# Editing a minibinder against a HipA family toxin

A phenylalanine sits on one of this target's helices, with an isoleucine and a methionine nearby and several lysines beyond. The target is a type II toxin-antitoxin system HipA family toxin from Caudoviricetes, possibly a single domain of it, and the binder is a 77-residue minibinder. Every structure and binding effect here is a computational prediction, not a measurement.

Target sequence: MLEHNWKYERYKDEYLGKSHKFLENELNYYTKKLDKLQHKLEINRKNMTYINKYFNRMSERKYLWKINAIEEILNEYNSKYKLGSVL

Starting binder: SEKAYEKIMKRFPKAFEKILKKKGIKSEKEIERLYEKGFDIWDQIDDAMDRSRRKGVSDESAEKAVDAIFDRLALLQ

Structure prediction before any mutation:
Amino acid sequence: MLEHNWKYERYKDEYLGKSHKFLENELNYYTKKLDKLQHKLEINRKNMTYINKYFNRMSERKYLWKINAIEEILNEYNSKYKLGSVL
Amino acid sequence: SEKAYEKIMKRFPKAFEKILKKKGIKSEKEIERLYEKGFDIWDQIDDAMDRSRRKGVSDESAEKAVDAIFDRLALLQ
Repeated sequence: MLEHNWKYERYKDEYLGKSHKFLENELNYYTKKLDKLQHKLEINRKNMTYINKYFNRMSERKYLWKINAIEEILNEYNSKYKLGSVL
Repeated sequence: SEKAYEKIMKRFPKAFEKILKKKGIKSEKEIERLYEKGFDIWDQIDDAMDRSRRKGVSDESAEKAVDAIFDRLALLQ
């Protein structure tokens, strides 16, 4: 479903116009943050309250969307370089 | 800082739970609306910490900004 599409576009807007290096640093940061959160959720699955689980799963979704937005922009940058070097 | 962020994110679910208990809401629609409003505040806190990390602002300044956002939970009562 696309009911959270506006949040994805908001995150994409956050990263448009940023340098390749900035985006790589952000990608690394959120990838590590997501991995840590998913591990926390897996280990504590039975011991977390519903409310705690709810907010942490919403963060999980947010970080995944940020990662996807950054990767989309980086792919566009790489496509520009590819197109520009084709003879 | 990471330590201040973790403290706030531990406090948030407990504070939200107290609000839910105090209000005693029975309607699933009203509970869902409260969770959406709670998530907006949670997301704003997370965004504020990310901005502080990127800008390298002092820990005290970052904590002040996050505490102000966290205090918005009282508006859900």

That phenylalanine is target F55. The binder's first helix rests against it and target I51, while its second helix runs from the same patch toward target K62, K33 and E26. Each design edits the incumbent, the best binder so far, and is compared with it.

## Design 1: Y5Q/E6W/R54Y

Binder Y5 packs on target K33 and hydrogen-bonds to target Y63, while binder E6 has no steady partner. Binder R54 forms salt bridges with target E14 and E26 and a hydrogen bond with target Y15. Given these edits, the variant is expected to fall short of the incumbent in binding.

The new tryptophan lies on target L37 and K40, but the glutamine only grazes K33, and the tyrosine makes just a hydrogen bond to target E26. The losses may outweigh the added packing, though no edit can be singled out.

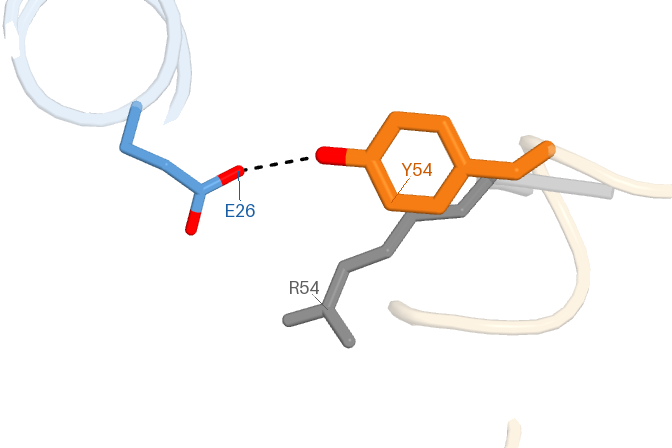
R54Y beside target E26, with the old binder laid onto the new pose, the old side chain gray, the new one orange and the target blue. The close-ups each come from a single predicted structure, whose polar contacts are dashed; the discussion ignores those that don't recur across predictions.

## Design 2: R54W

Binder R54 changes alone. Besides its salt bridges, it sits close to the like charge of target K66. The predicted binding outcome, against the incumbent, is a wash.

The tryptophan finds no lasting partner, so the arginine's network appears dispensable in this pose, perhaps because nearby repulsion offsets its attractions.

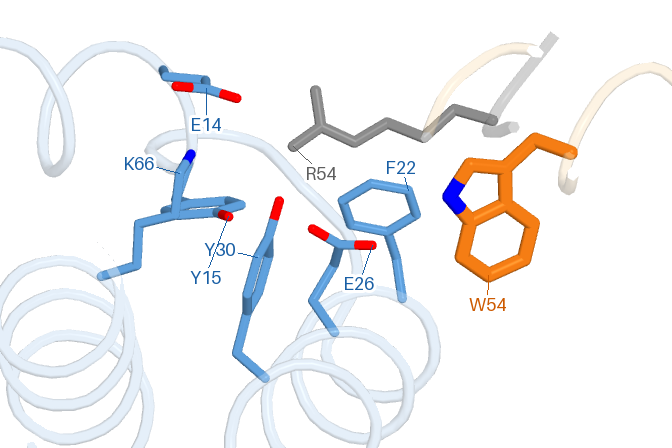
R54W with target E14, Y15, E26 and K66.

## Design 3: D46Q

Binder D46 bridges target K33 and K62, and both packs on and hydrogen-bonds to target Y63. D46Q yields a binder modelled as equivalent to the incumbent.

The neutral glutamine only packs on K62. Binder E2 picks up a salt bridge to K33, which may compensate.

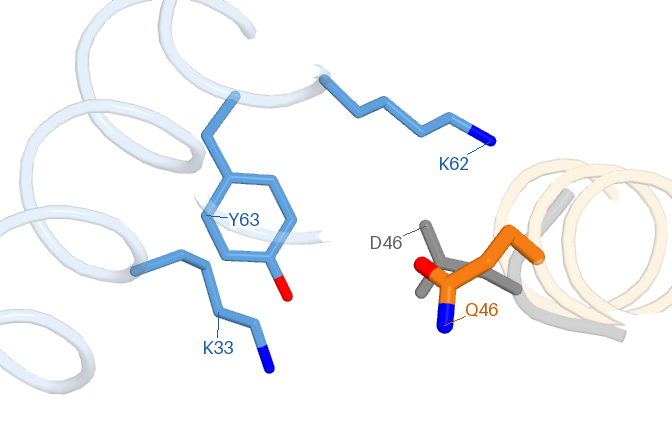
D46Q with target K33, K62 and Y63.

## Design 4: L20H/D46N/R54K

Binder L20 packs on target I51, while binder D46 and R54 hold the salt bridges just described. Predicted binding after these edits is weaker.

The histidine still touches I51, the asparagine merely packs on target K62, and the lysine pairs only with target E14. Positions 46 and 54 each tolerate a lone edit, so the cost could come from thinning both networks together or from the more polar residue at 20.

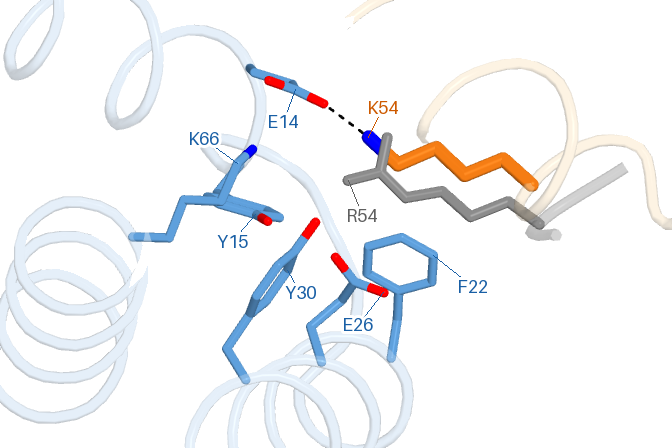
R54K with target E14, Y15, E26 and K66.

## Design 5: D50G/R54N

Binder D50 hydrogen-bonds to and packs on target Y30 and pairs with target K33, one turn from binder R54 and its glutamate partners. This variant's affinity is estimated to be higher than the incumbent's, and it takes over.

Both new residues barely reach the target, and the pose shifts. Binder F39 adds packing on target F55 and S59, and binder E6 pairs with target K40, while binder Y5 and L20 lose contacts. Trimming these side chains may let the helices settle more favorably, but the edits share the credit.

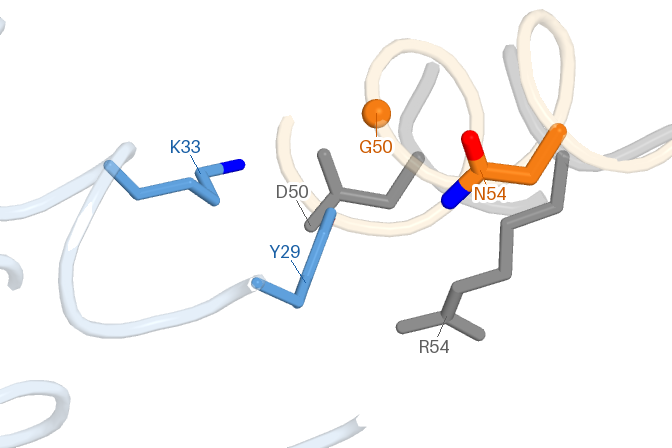
D50G and R54N near target Y29 and K33, with the old binder laid onto the new pose.

## Design 6: F39V/R51L

Binder F39 now lies across target F55, M58 and S59. Binder R51 pairs with target E26, packs on Y29 and hydrogen-bonds to Y30. With these edits, the modelled complex seems far more loosely bound.

No reliable pose emerges, so new contacts cannot be read. Valine lacks the ring's reach and leucine lacks arginine's charge, and either loss could matter.

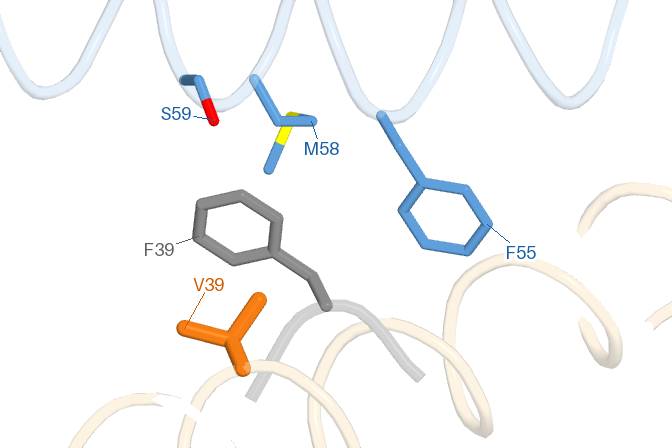
F39V with target F55, M58 and S59, the variant laid onto the earlier design's pose.

## Design 7: F39H/D43Q

Binder F39 changes again, along with binder D43, which packs on and pairs with target K62. The variant is expected to fall far short of the incumbent in binding.

The histidine keeps packing on target F55 and M58 and hydrogen-bonds to S59, while the glutamine hydrogen-bonds to target S59, K62 and Y63. The salt bridge goes, as does binder W42's packing on F55. New hydrogen bonds may be poor payment for lost charge and hydrophobicity, since polar groups must shed water to form them.

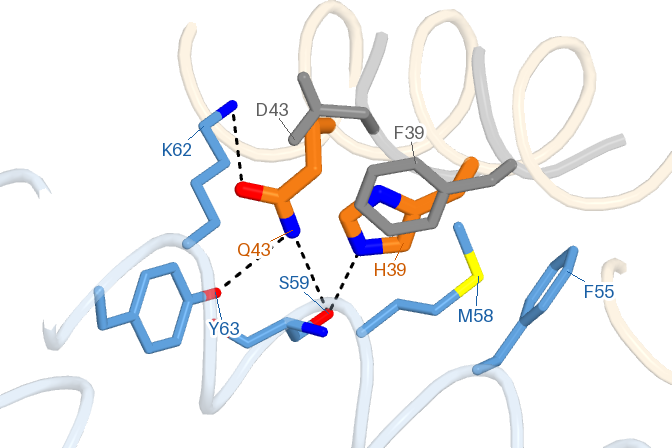
F39H and D43Q with target F55, M58, S59, K62 and Y63.

## Design 8: R53I

In the shifted pose, binder R53 sits near target K36, positive against positive. The predicted binding outcome for R53I is a gain over the incumbent, and the edit is carried forward.

The isoleucine makes no steady contact, although neighboring binder N54 now packs on target Y29. Relief of charge repulsion is the likeliest explanation: a residue can help simply by replacing an unfavorable one.

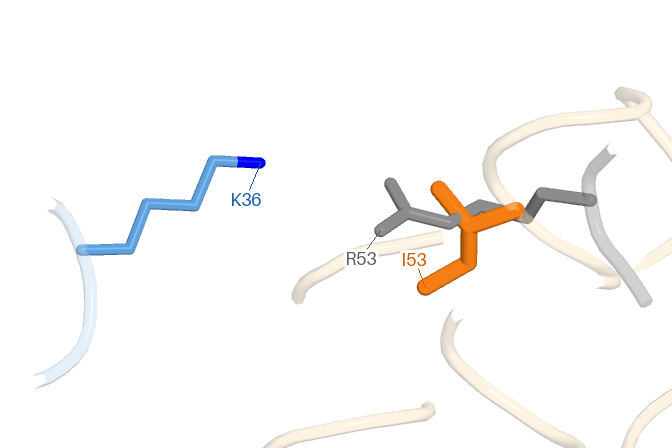
R53I near target K36.

## Design 9: L20D/E32N/Y35V

Binder L20 grazes target I51, binder E32 has no regular partner, and binder Y35 packs on target Y50, I51 and Y54. These edits yield what is predicted to be a much looser binder.

The complex has no dependable pose. Shrinking the tyrosine probably uncovers hydrophobic surface, and aspartate is an awkward neighbor for isoleucine, but the effects cannot be separated.

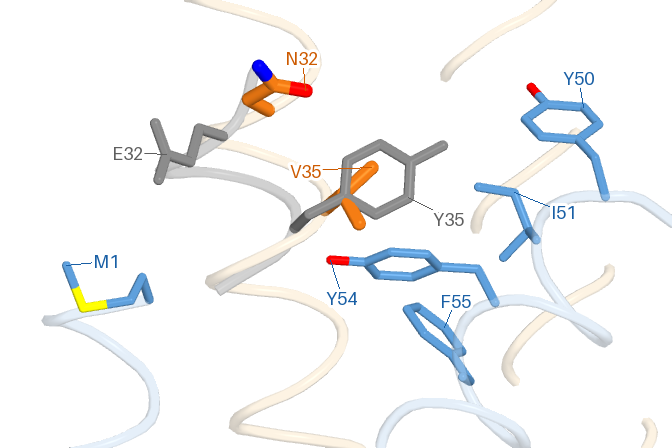
Y35V and E32N with target Y50, I51, Y54 and F55.

## Design 10: M9F/P13L/N54R

Binder M9 barely meets target N52, binder P13 packs on target I51 and N52, and binder N54 rests on target Y29. Computed binding after these edits is stronger, making this the new incumbent.

The phenylalanine packs on target F55 and N56, and the leucine extends its position's reach to F55. The restored arginine pairs with target E26, and binder Y5 regains target K33 and Y63. Fuller burial of F55 is a plausible reason, and removing a proline may steady the helix, though no edit is tested alone.

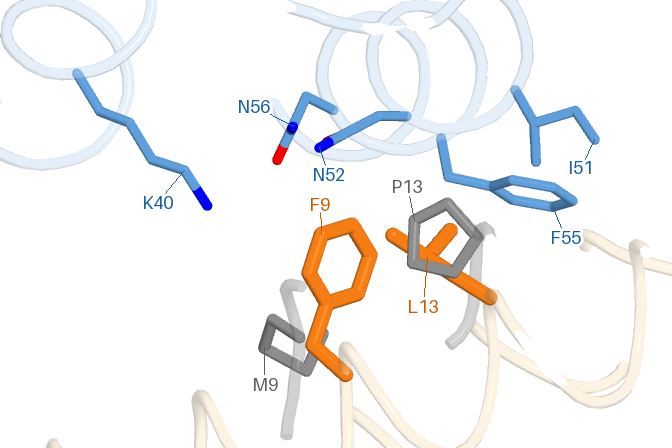
P13L and M9F with target I51, N52, F55 and N56.

## Design 11: D43S/R54Q

Binder D43 now pairs with target K7 and K62 and hydrogen-bonds to target Y11, while binder R54 pairs with target E26. The variant's affinity is estimated to be close to the incumbent's, so neither edit stays.

The serine hydrogen-bonds to K62, and the glutamine keeps the packing on target Y29. These salt bridges appear optional, perhaps because binder W42 regains target F55 and binder D47 bonds to target Y30.

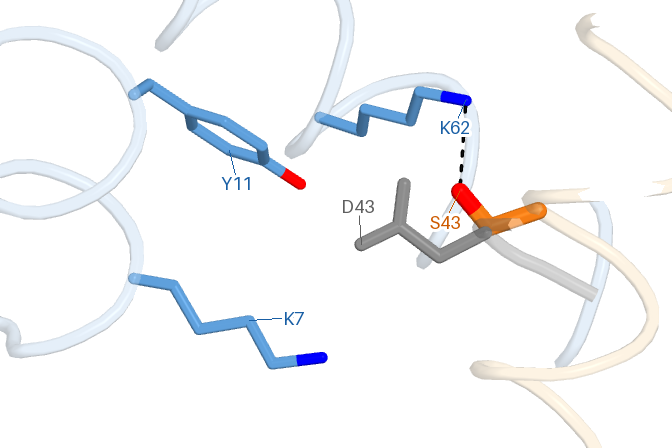
D43S with target K7, Y11 and K62.

## Design 12: F16K

Binder F16 packs on target F55. With F16K, the predicted complex seems far more loosely bound.

The lysine still lies against F55 and also touches target I51, so the contacts alone do not explain the drop. Most likely, a charge is costly in this hydrophobic cluster, and a flexible chain fills it less well than a ring.

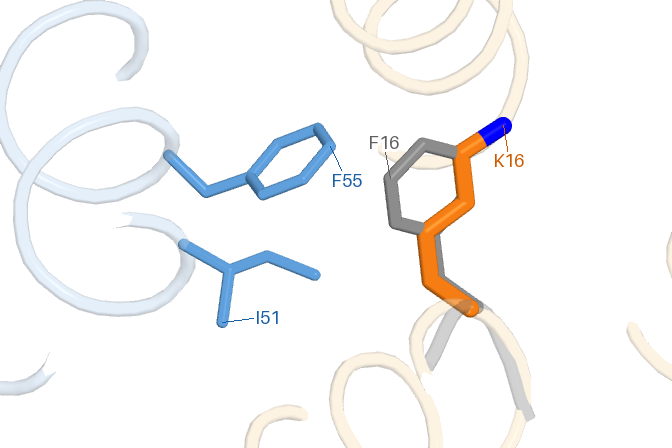
F16K with target I51 and F55.

## Design 13: Y5E

Binder Y5 packs on target K33 and hydrogen-bonds to it and to target Y63. Given Y5E, the variant is expected to equal the incumbent in binding.

The glutamate forms a salt bridge with K33, apparently a fair trade. Lysine offers both a greasy stem and a charged tip, so it can suit either partner.

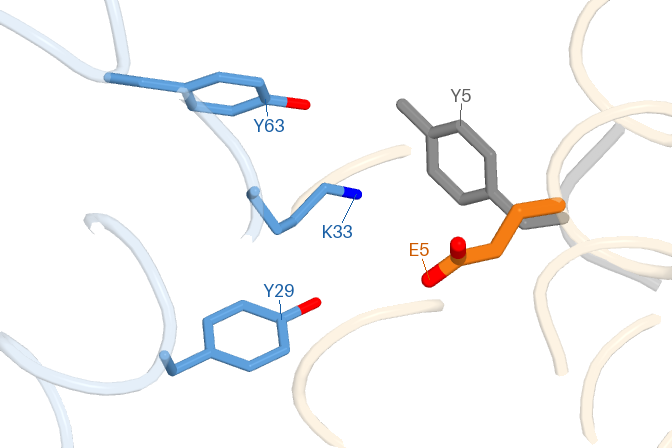
Y5E with target Y29, K33 and Y63.

## Design 14: I8T

Binder I8 has no steady contact with the target. The computed binding outcome for I8T is no real change from the incumbent.

The threonine makes no contact either, consistent with a position outside the interface.

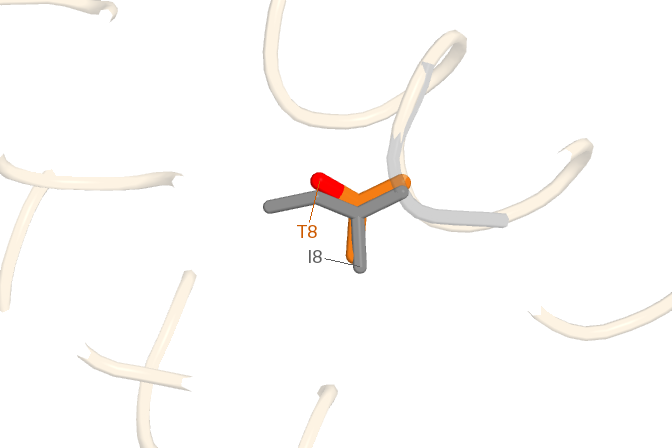
I8T, with no target residue close enough to draw.

## Design 15: D43Y

Binder D43, partner to target K7, Y11 and K62, now changes alone. D43Y yields a binder predicted to be much looser.

The tyrosine packs on Y11 and K62 and hydrogen-bonds to target E14, but the salt bridges vanish. Since serine is tolerated in design 11, lost charge is probably not the whole story. Bulk may be the problem, which would also fit the glutamine in design 7.

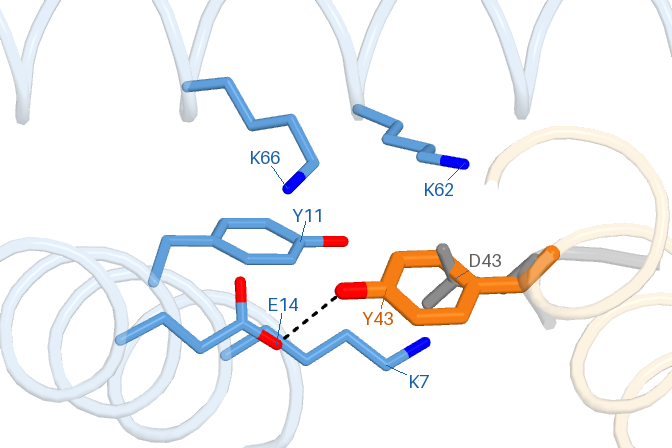
D43Y with target K7, Y11, E14, K62 and K66.

## Design 16: G38A

Binder G38 only brushes target F55. Predicted binding after G38A is about the same.

The added methyl group packs on F55, but binder W42 loses its hydrogen bond to target S59, and binder D46 its salt bridge to target K33. The changes may cancel.

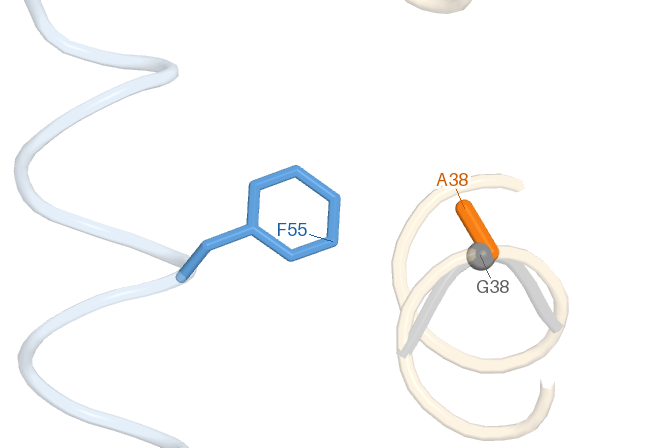
G38A beside target F55.

## Design 17: E2D/Y35M/W42Y

Binder E2 pairs with target K36, binder Y35 covers target Y50, I51, Y54 and F55, and binder W42 hydrogen-bonds to target S59. The variant's estimated affinity is close to the incumbent's.

The aspartate keeps the salt bridge and the methionine covers the same patch, while the new tyrosine hardly reaches S59. Position 35 seems to need hydrophobic reach more than a ring, which fits the short valine in design 9.

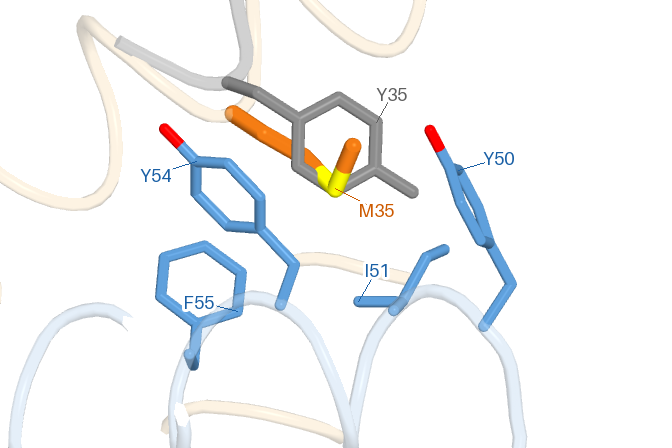
Y35M with target Y50, I51, Y54 and F55.

## Design 18: Y5E/E17Y/G38A

Binder Y5 engages target K33 and Y63, binder E17 packs on target I51, and binder G38 skims target F55. With these edits, the modelled complex seems just as tightly bound as the incumbent.

The glutamate pairs with K33 and the alanine packs on F55, as each does alone, while the new tyrosine only grazes I51. Combining these individually neutral edits with a ring that finds little to hold seems to add nothing.

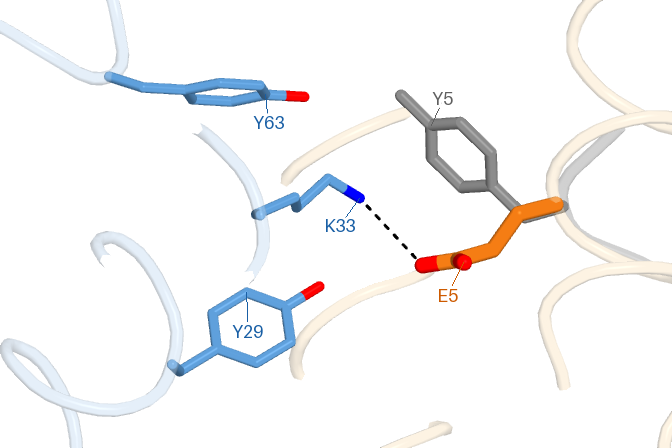
Y5E with target Y29, K33 and Y63.

## Design 19: Y5F/Y35W

Binder Y5 hydrogen-bonds to target K33 and Y63, and binder Y35 lies on the patch around target I51. Given these edits, the variant is expected to match the incumbent in binding.

The phenylalanine keeps the packing on K33 without the hydrogen bonds, suggesting that the hydroxyl contributes little. The tryptophan covers the same target residues as the tyrosine, so its extra size finds no new partner.

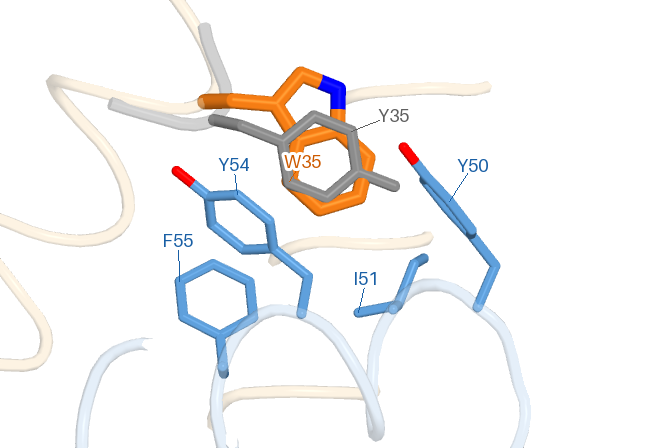
Y35W with target Y50, I51, Y54 and F55.

## The resulting binder

The overall best is design 10, which differs from the start by M9F/P13L/D50G/R53I, with position 54 back to arginine. It is predicted to bind far better than the starting binder, and its interface is modelled with confidence.

Final binder: SEKAYEKIFKRFLKAFEKILKKKGIKSEKEIERLYEKGFDIWDQIDDAMGRSIRKGVSDESAEKAVDAIFDRLALLQ

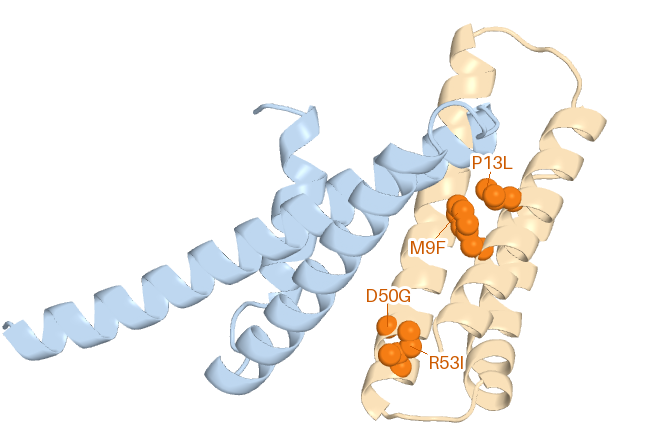
The whole final complex, with the target pale blue, the binder pale orange and the side chains that differ from the start as orange spheres.

## What this target wants

The predictions favor a hydrophobic cluster around target F55 and I51, supplied by binder F9, F12, L13, F16, L20, Y35 and F39. The clearest single case is binder position 16, where phenylalanine far outperforms lysine. Position 35 accepts tyrosine, methionine or tryptophan. Designs that shorten 35 or 39 to valine, or make 39 polar, fare badly, though always alongside other edits.

Around that core, the models pair binder D40, D43, D46 and D47 with target lysines, especially K62, and binder E2 and E6 with target K36 and K40. The salt bridges tested are often replaceable, and binder positions 5 and 54 accept varied chemistry. Position 43 appears to need a small polar side chain, such as aspartate or serine, and the favored pose arrives with glycine at 50.

The predictions argue against charge in the hydrophobic cluster, bulk at binder position 43, and a positive side chain at binder position 53 facing target K36.